The target is a bacterial D-alanyl carrier protein, the small protein that carries D-alanine destined for teichoic acids. The site is a largely acidic surface of helices and loops, with a leucine-rich patch among the charges.

Target sequence: MENTVLEILEDICGTDEFKEDLDINLFDAGLLDSLGSIEILLELEERLGIKLQPTELERSDIETPNNLIAFLKKKGF

Starting antibody Fv: VH: QVQLVQSGAEVKKPGSSVKVSCKTSGGSSDRRFINWVRQAPGQGPEWMGRVYPFLGITNYAQKFQGRITITADKSTSTAYMELSSLTSEDTAIYYCARAAGRSARSTLDYWGQGTLVTVSS VL: QSVLTQPPSASGTPGQRVTISCSGSSSNIGSSIVNWYQHLPGTAPKLLMSSNRNRISGVPARFSGSKSGTSASLAISGLRSEDEADYYCASYDSSLEAWVFGGGTKLTVL

All structures and binding effects here are computed predictions, and nothing has been measured. Numbering is sequential along each chain; antibody residues carry a VH or VL label, and unlabelled residues belong to the target.

In the starting model, CDR-H3 lies across the site. VH R102 makes a backbone-to-backbone hydrogen bond with target I12, lies against I12, E39 and E43, and forms salt bridges with both glutamates. VH S103 and the backbone of VH A104 hydrogen-bond to D33, while VH A100 rests on G14. From CDR-H1 and CDR-H2, VH F33 and VH Y52 meet L35, and E39 takes a hydrogen bond from VH Y52 and a salt bridge from VH R31. In CDR-L2, VL S51 hydrogen-bonds to E17 and VL N54 leans against it.

The first candidate, VH A104H, is predicted to bind worse than the starting design, which remains the parent sequence. The alanine holds target D33 through its backbone, and an imidazole may be too bulky for so close an approach. That is only an inference, since the variant cannot be placed reliably on the target.

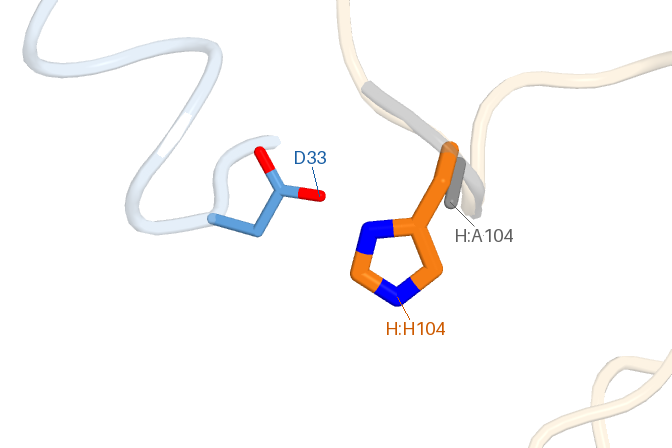
VH A104H beside target D33, with the old side chain in gray, the new one in orange and target residues in blue. Each close-up shows one of several predicted models, with close polar atoms joined by dashes; the description keeps to bonds found in a majority of the models.

With VH Y52V/R102A, predicted affinity falls sharply. Valine lacks the hydroxyl that bonds to E39 and the ring that covers L35, and alanine cannot pair with E39 or E43. No dependable binding geometry emerges, and the cost cannot be divided between the changes.

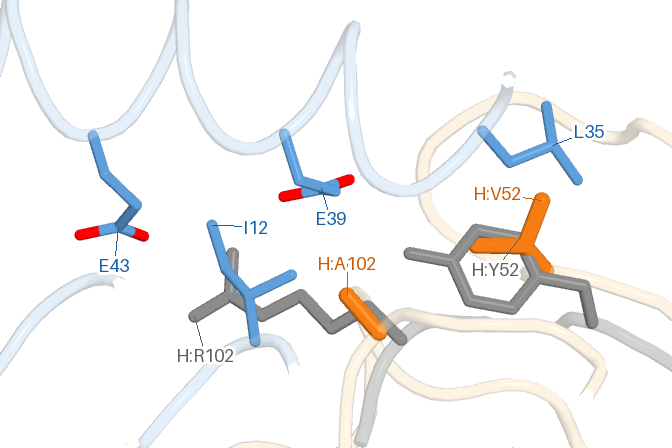
VH Y52V/R102A with target I12, L35, E39 and E43.

VH R102L combined with VL S51K ranks lower than the parent sequence. Leucine gives up the charge that pairs with E39 and E43, while lysine replaces the serine bonded to E17. A lysine might seem suited to that glutamate, but the modelled complex is too uncertain to show what either new side chain does.

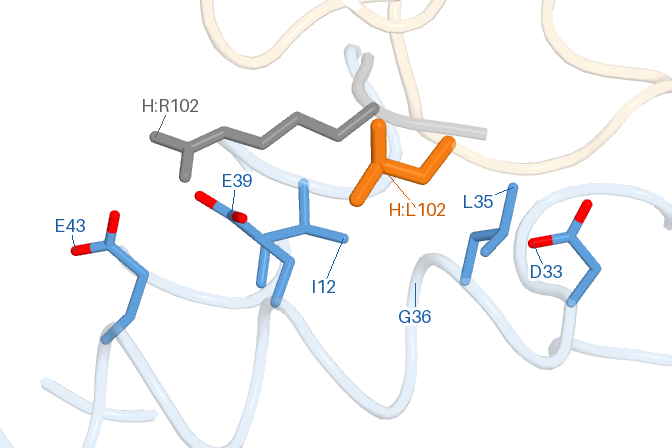
VH R102L among target I12, L35, E39 and E43.

VH S103T is predicted to bind better and becomes the parent sequence. The serine hydrogen-bonds to both the side chain and backbone of D33; threonine keeps only the packing against that residue, and VH R105 now settles against G30. Lost hydrogen bonds hardly explain a gain, though the branched side chain may steady the loop.

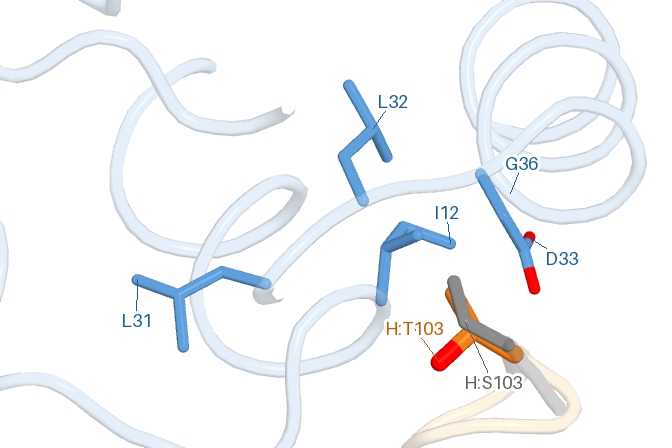
VH S103T with target I12, L31, L32, D33 and G36.

Next comes VH R105I, and predicted affinity rises substantially. Where the arginine packs only against G30, isoleucine lies along G30, L31, L32 and D33, and nearby VH T103 picks up I12 and L32. This target loop has leucines at its centre, so a compact hydrophobic side chain probably covers it better than a long, charged one. The change is carried forward alongside VH S103T.

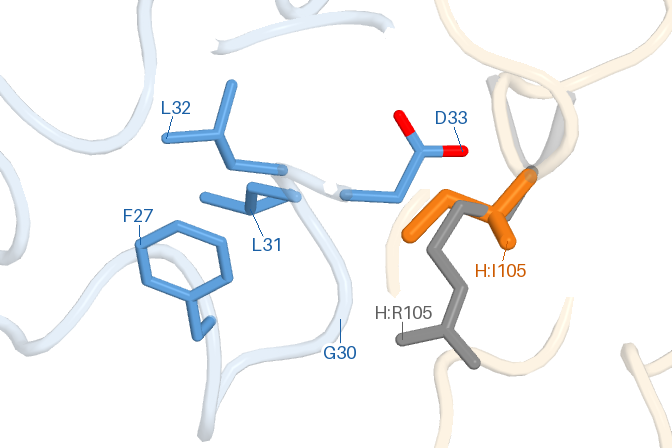
VH R105I with target F27 and the stretch from G30 to D33.

VH T103I is predicted to be harmful, so threonine stays. Isoleucine keeps L32 and D33 but trades I12 for L35. Around it, the VH A104 hydrogen bond to D33 and the VH R102 salt bridge to E39 disappear, although VH F54 gains L42 and VH S106 bonds to the C13 backbone. The larger side chain seems to shift CDR-H3 in its seat.

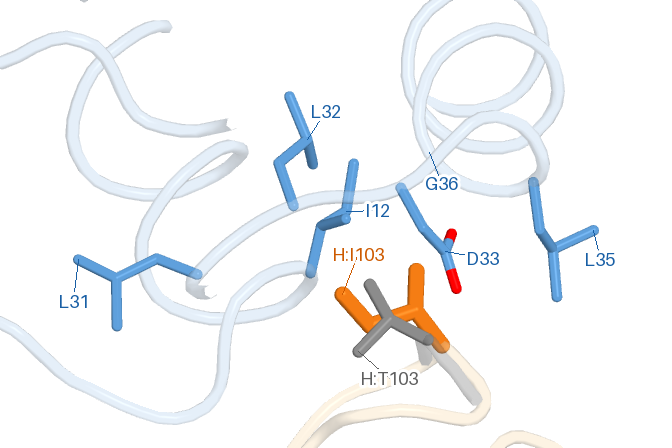
VH T103I surrounded by target I12, L32, D33 and L35.

VH R102K leaves predicted affinity about where it is, and the parent sequence keeps arginine. Lysine retains the backbone bond to I12 and the salt bridge to E43, and pairs with D11 in place of E39, which it still touches. It also avoids the arginine's close approach to positively charged target R47, and VH R32 gains a salt bridge to D11. Either basic residue appears to suit this acidic cluster.

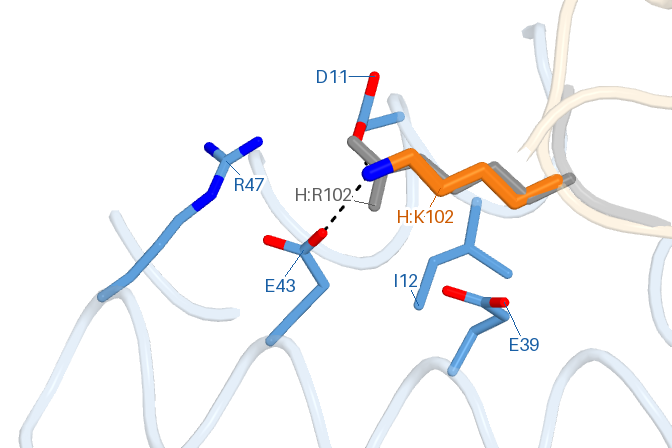
VH R102K with target D11, I12, E39, E43 and R47.

The candidate VH F33R/Y52N is predicted to bind worse. Both aromatic rings leave L35: arginine only grazes it, and asparagine holds no lasting contact, giving up the E39 hydrogen bond too. VH R31 loses its salt bridges to E39 and E43, and VH I105 loses L32. New bridges from VH R32 and VH R102 to D11 do not compensate. Uncovering L35 is a plausible cause, though neither change is tested alone.

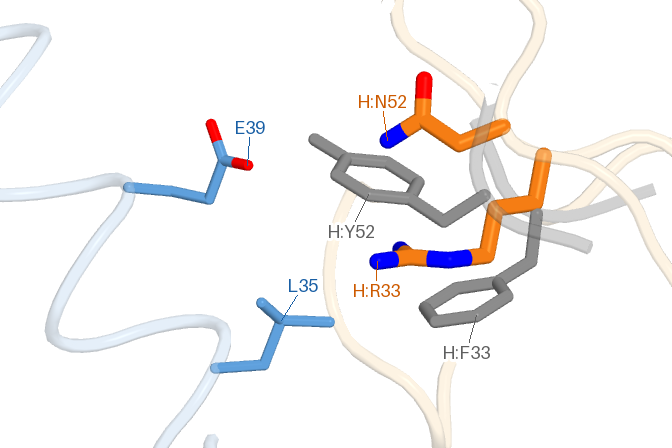
VH F33R/Y52N beside target L35 and E39.

VL S51F ranks about level with the parent sequence and is not retained. The serine's hydrogen bond to E17 gives way to a ring lying against E17 and L31, with added packing of VL N54 on E17 and VH Y52 on E39. This looks like an even exchange of a polar bond for buried surface.

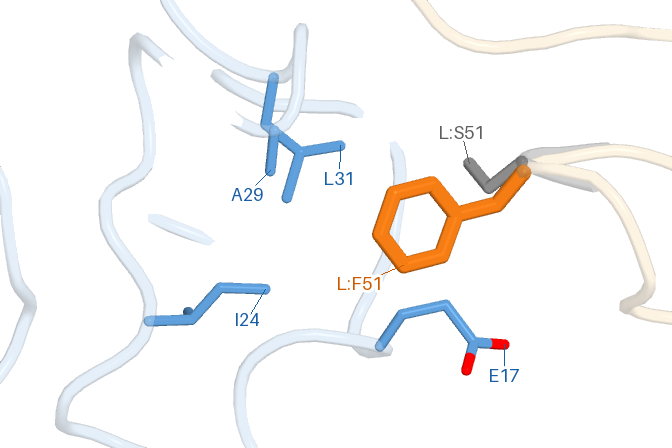
VL S51F with target E17, I24, A29 and L31.

For VH G101Y/S106W, predicted affinity drops steeply. The original glycine skims target D11 through G14, and the serine skims I12 and C13. Such light contact need not mean spare room: large rings could collide with the target or distort CDR-H3, which may rely on glycine's flexibility. The variant yields no trustworthy placement to settle the question.

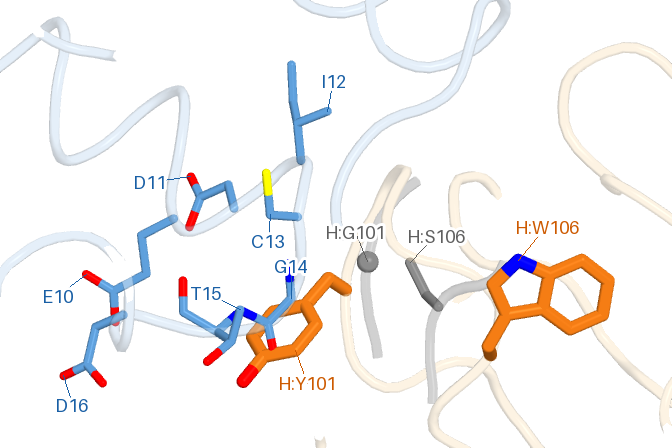
VH G101Y/S106W laid onto the parent sequence's pose, beside target E10 through D16.

VH F54A is predicted to be harmless, but offers no gain and is not kept. This CDR-H2 phenylalanine only brushes E39 and L42, and alanine makes no persistent contact, so the ring probably contributes little.

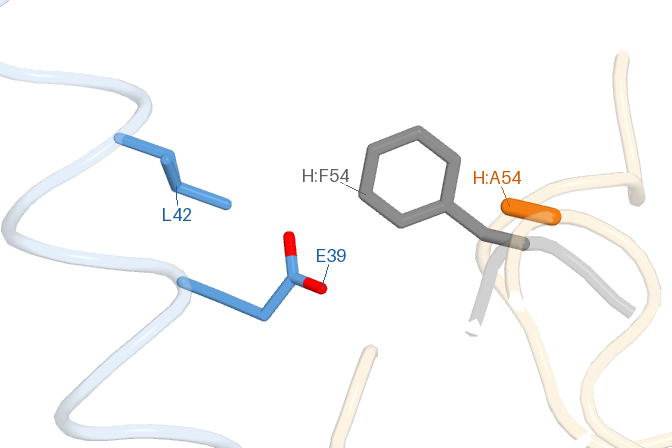
VH F54A near target E39 and L42.

With VH A100L, predicted binding is essentially unchanged, and alanine stays. Leucine rests on G14 just as alanine does. VH R32 and VH R102 gain salt bridges to D11 and VH Y52 packs against E39, yet these extra contacts bring no evident benefit.

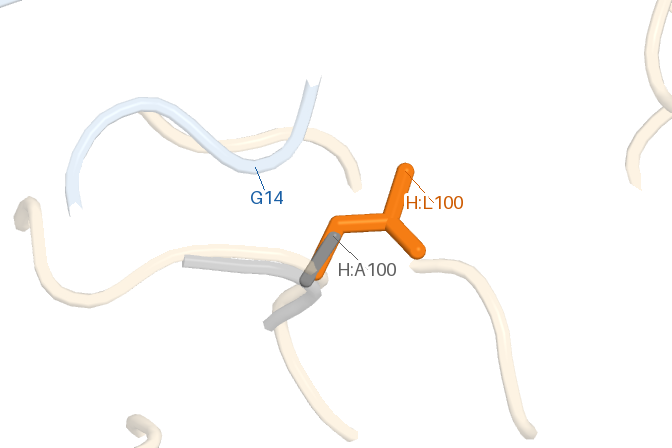
VH A100L against target G14.

VH I105Y together with VL I33T ranks far lower. Tyrosine still meets G30, L32 and D33 but loses L31. In CDR-L1, the isoleucine's glancing contact with A29, G30 and L31 shrinks to A29 alone with threonine. VH T103 also loses I12, while the D11 salt bridges appear again. Both changes withdraw an aliphatic side chain from L31, which suggests a poorer fit on this loop without showing which is responsible.

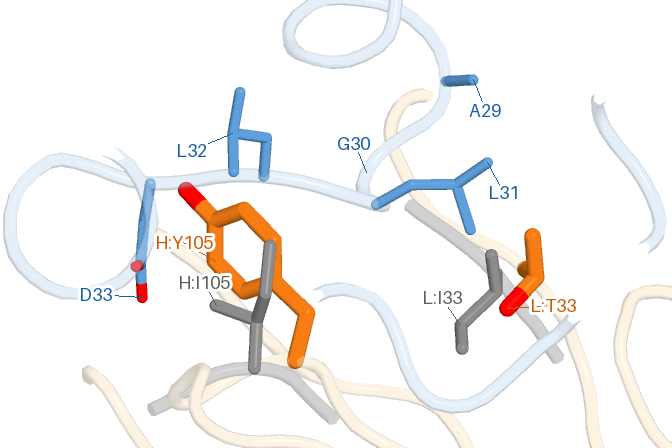
VH I105Y and VL I33T along target A29 through D33.

On its own, VH R102V is predicted to bind much worse. Valine preserves the backbone bond to I12 and some contact with E39, but the salt bridges go, as does the packing on I12 and E43. The loop loosens too, with VH T103 leaving I12 and VH I105 leaving L32 and D33. Set beside the lysine result, this argues for a long, positively charged side chain here.

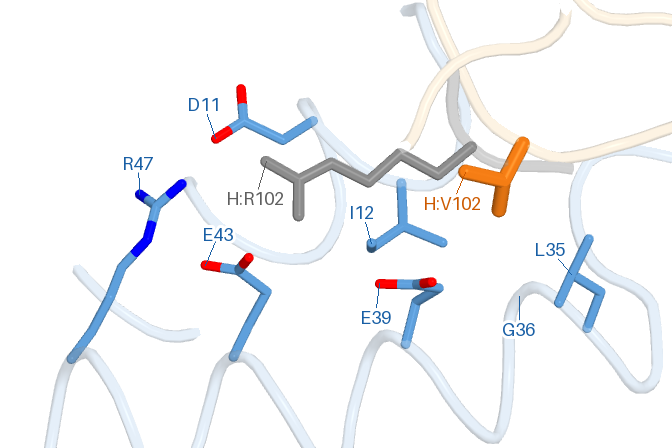
VH R102V among target D11, I12, E39, E43 and R47.

VH S106D is predicted to be strongly harmful. Like serine, aspartate makes only faint contact with I12 and C13, now extending to G14 and L31. Elsewhere VH I105 loses D33 and VH R31 loses a salt bridge to E46. The local contacts say little about so large an effect, but a carboxylate may be costly to shield from water beside an acidic target.

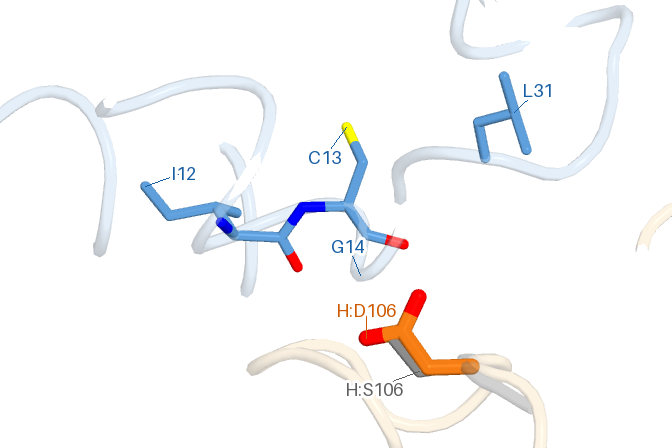
VH S106D with target I12, C13, G14 and L31.

When VH L55F is paired with VL N54R, predicted affinity rises, and both changes enter the parent sequence. In CDR-H2, leucine is only marginally in reach of L35 and E39, whereas phenylalanine sits against L35. In CDR-L2, asparagine by now just grazes T15; arginine hydrogen-bonds to it and lies along D16 and E17, forming salt bridges with both. The gain comes despite VH R31 losing E46 and VH T103 losing I12. Each new side chain suits its surroundings, and either or both could account for the result.

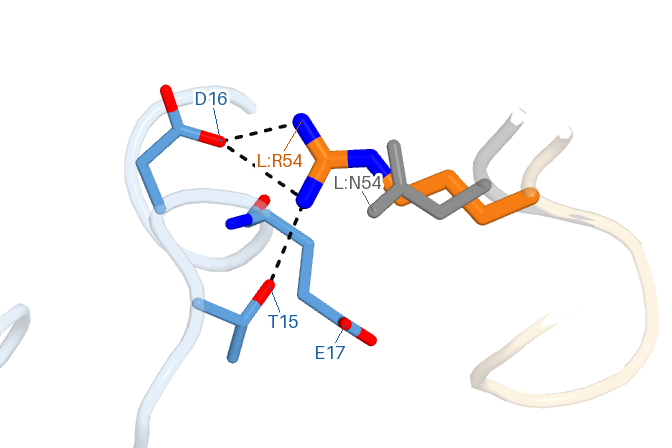
VL N54R beside target T15, D16 and E17.

Against this parent sequence, VH R102V/A104G ranks much lower. The backbone bonds to I12 and D33 survive, and valine touches I12 and E39, but the arginine's salt bridges are gone. VH I105 comes off L31 and L32 and VL R54 loses its bond to T15, while VH R31 and VH Y52 add packing on E39. The earlier valine result suggests that change could suffice, leaving the glycine's effect unknown.

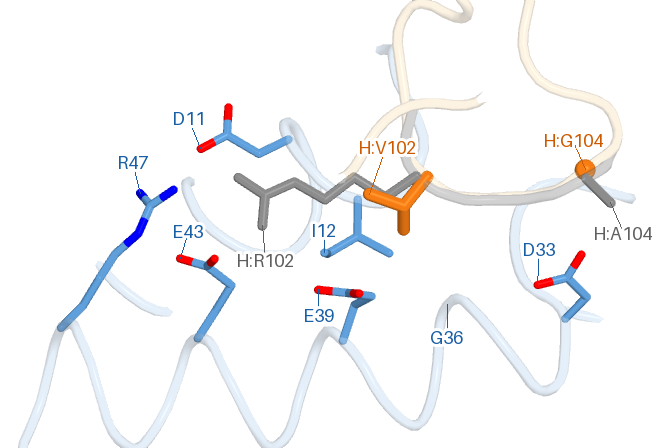
VH R102V/A104G with target I12, D33, E39 and E43.

VL S31D is predicted to make no appreciable difference and is not adopted. Serine and aspartate alike sit at the fringe of contact with D28. The added negative charge is presumably tolerated because this CDR-L1 position stays exposed to water.

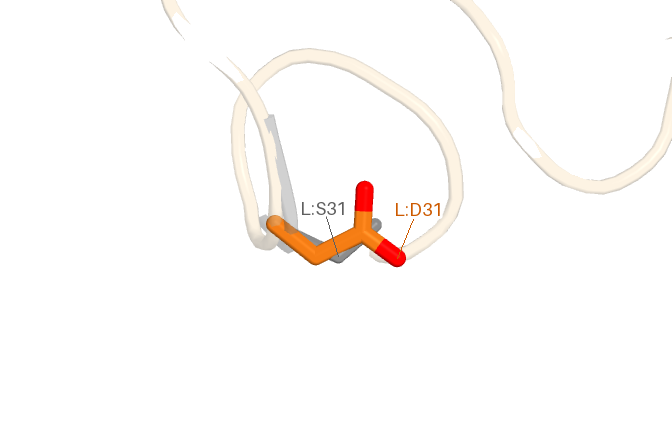
VL S31D, with no target residue close enough to be drawn.

The best design carries VH L55F/S103T/R105I and VL N54R. It is predicted to bind far better than the starting antibody, and its interface is modelled with confidence.

Final sequence: VH: QVQLVQSGAEVKKPGSSVKVSCKTSGGSSDRRFINWVRQAPGQGPEWMGRVYPFFGITNYAQKFQGRITITADKSTSTAYMELSSLTSEDTAIYYCARAAGRTAISTLDYWGQGTLVTVSS VL: QSVLTQPPSASGTPGQRVTISCSGSSSNIGSSIVNWYQHLPGTAPKLLMSSNRRRISGVPARFSGSKSGTSASLAISGLRSEDEADYYCASYDSSLEAWVFGGGTKLTVL

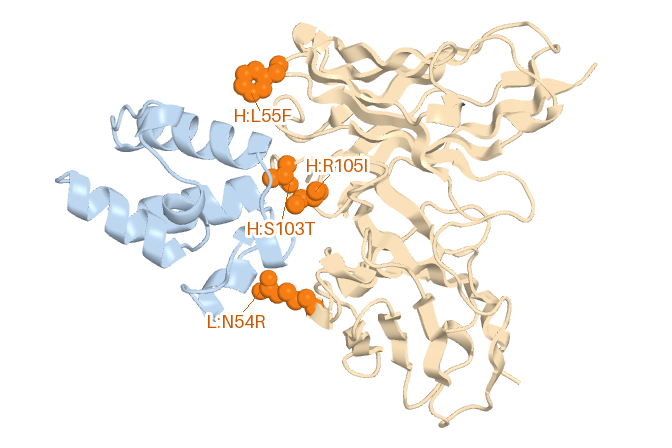
The final complex, with the target in pale blue, the antibody in pale orange and the side chains that differ from the start as orange spheres.

The predictions favor a binder that matches this target's acidic clusters and leucines separately, with CDR-H3 at the centre. VH position 102 wants a long, basic side chain, arginine or lysine, reaching the acids around E39 and E43 while its backbone bonds to I12. VH position 105 does best with isoleucine along G30 to L32, and VH position 103 prefers threonine to either serine or isoleucine. Between them, a small residue such as VH A104 suits the backbone bond to D33. On the flanks, the favored arrangement has aromatic rings at VH positions 33, 52 and 55 around L35, and arginine at VL position 54 facing D16 and E17, although that evidence comes from paired changes.

The models disfavor an uncharged residue at VH position 102, histidine at VH position 104, aspartate at VH position 106, and large rings at VH positions 101 and 106 together. VH positions 54 and 100 and VL positions 31 and 51 accept the changes tried without a predicted gain, even where new contacts form.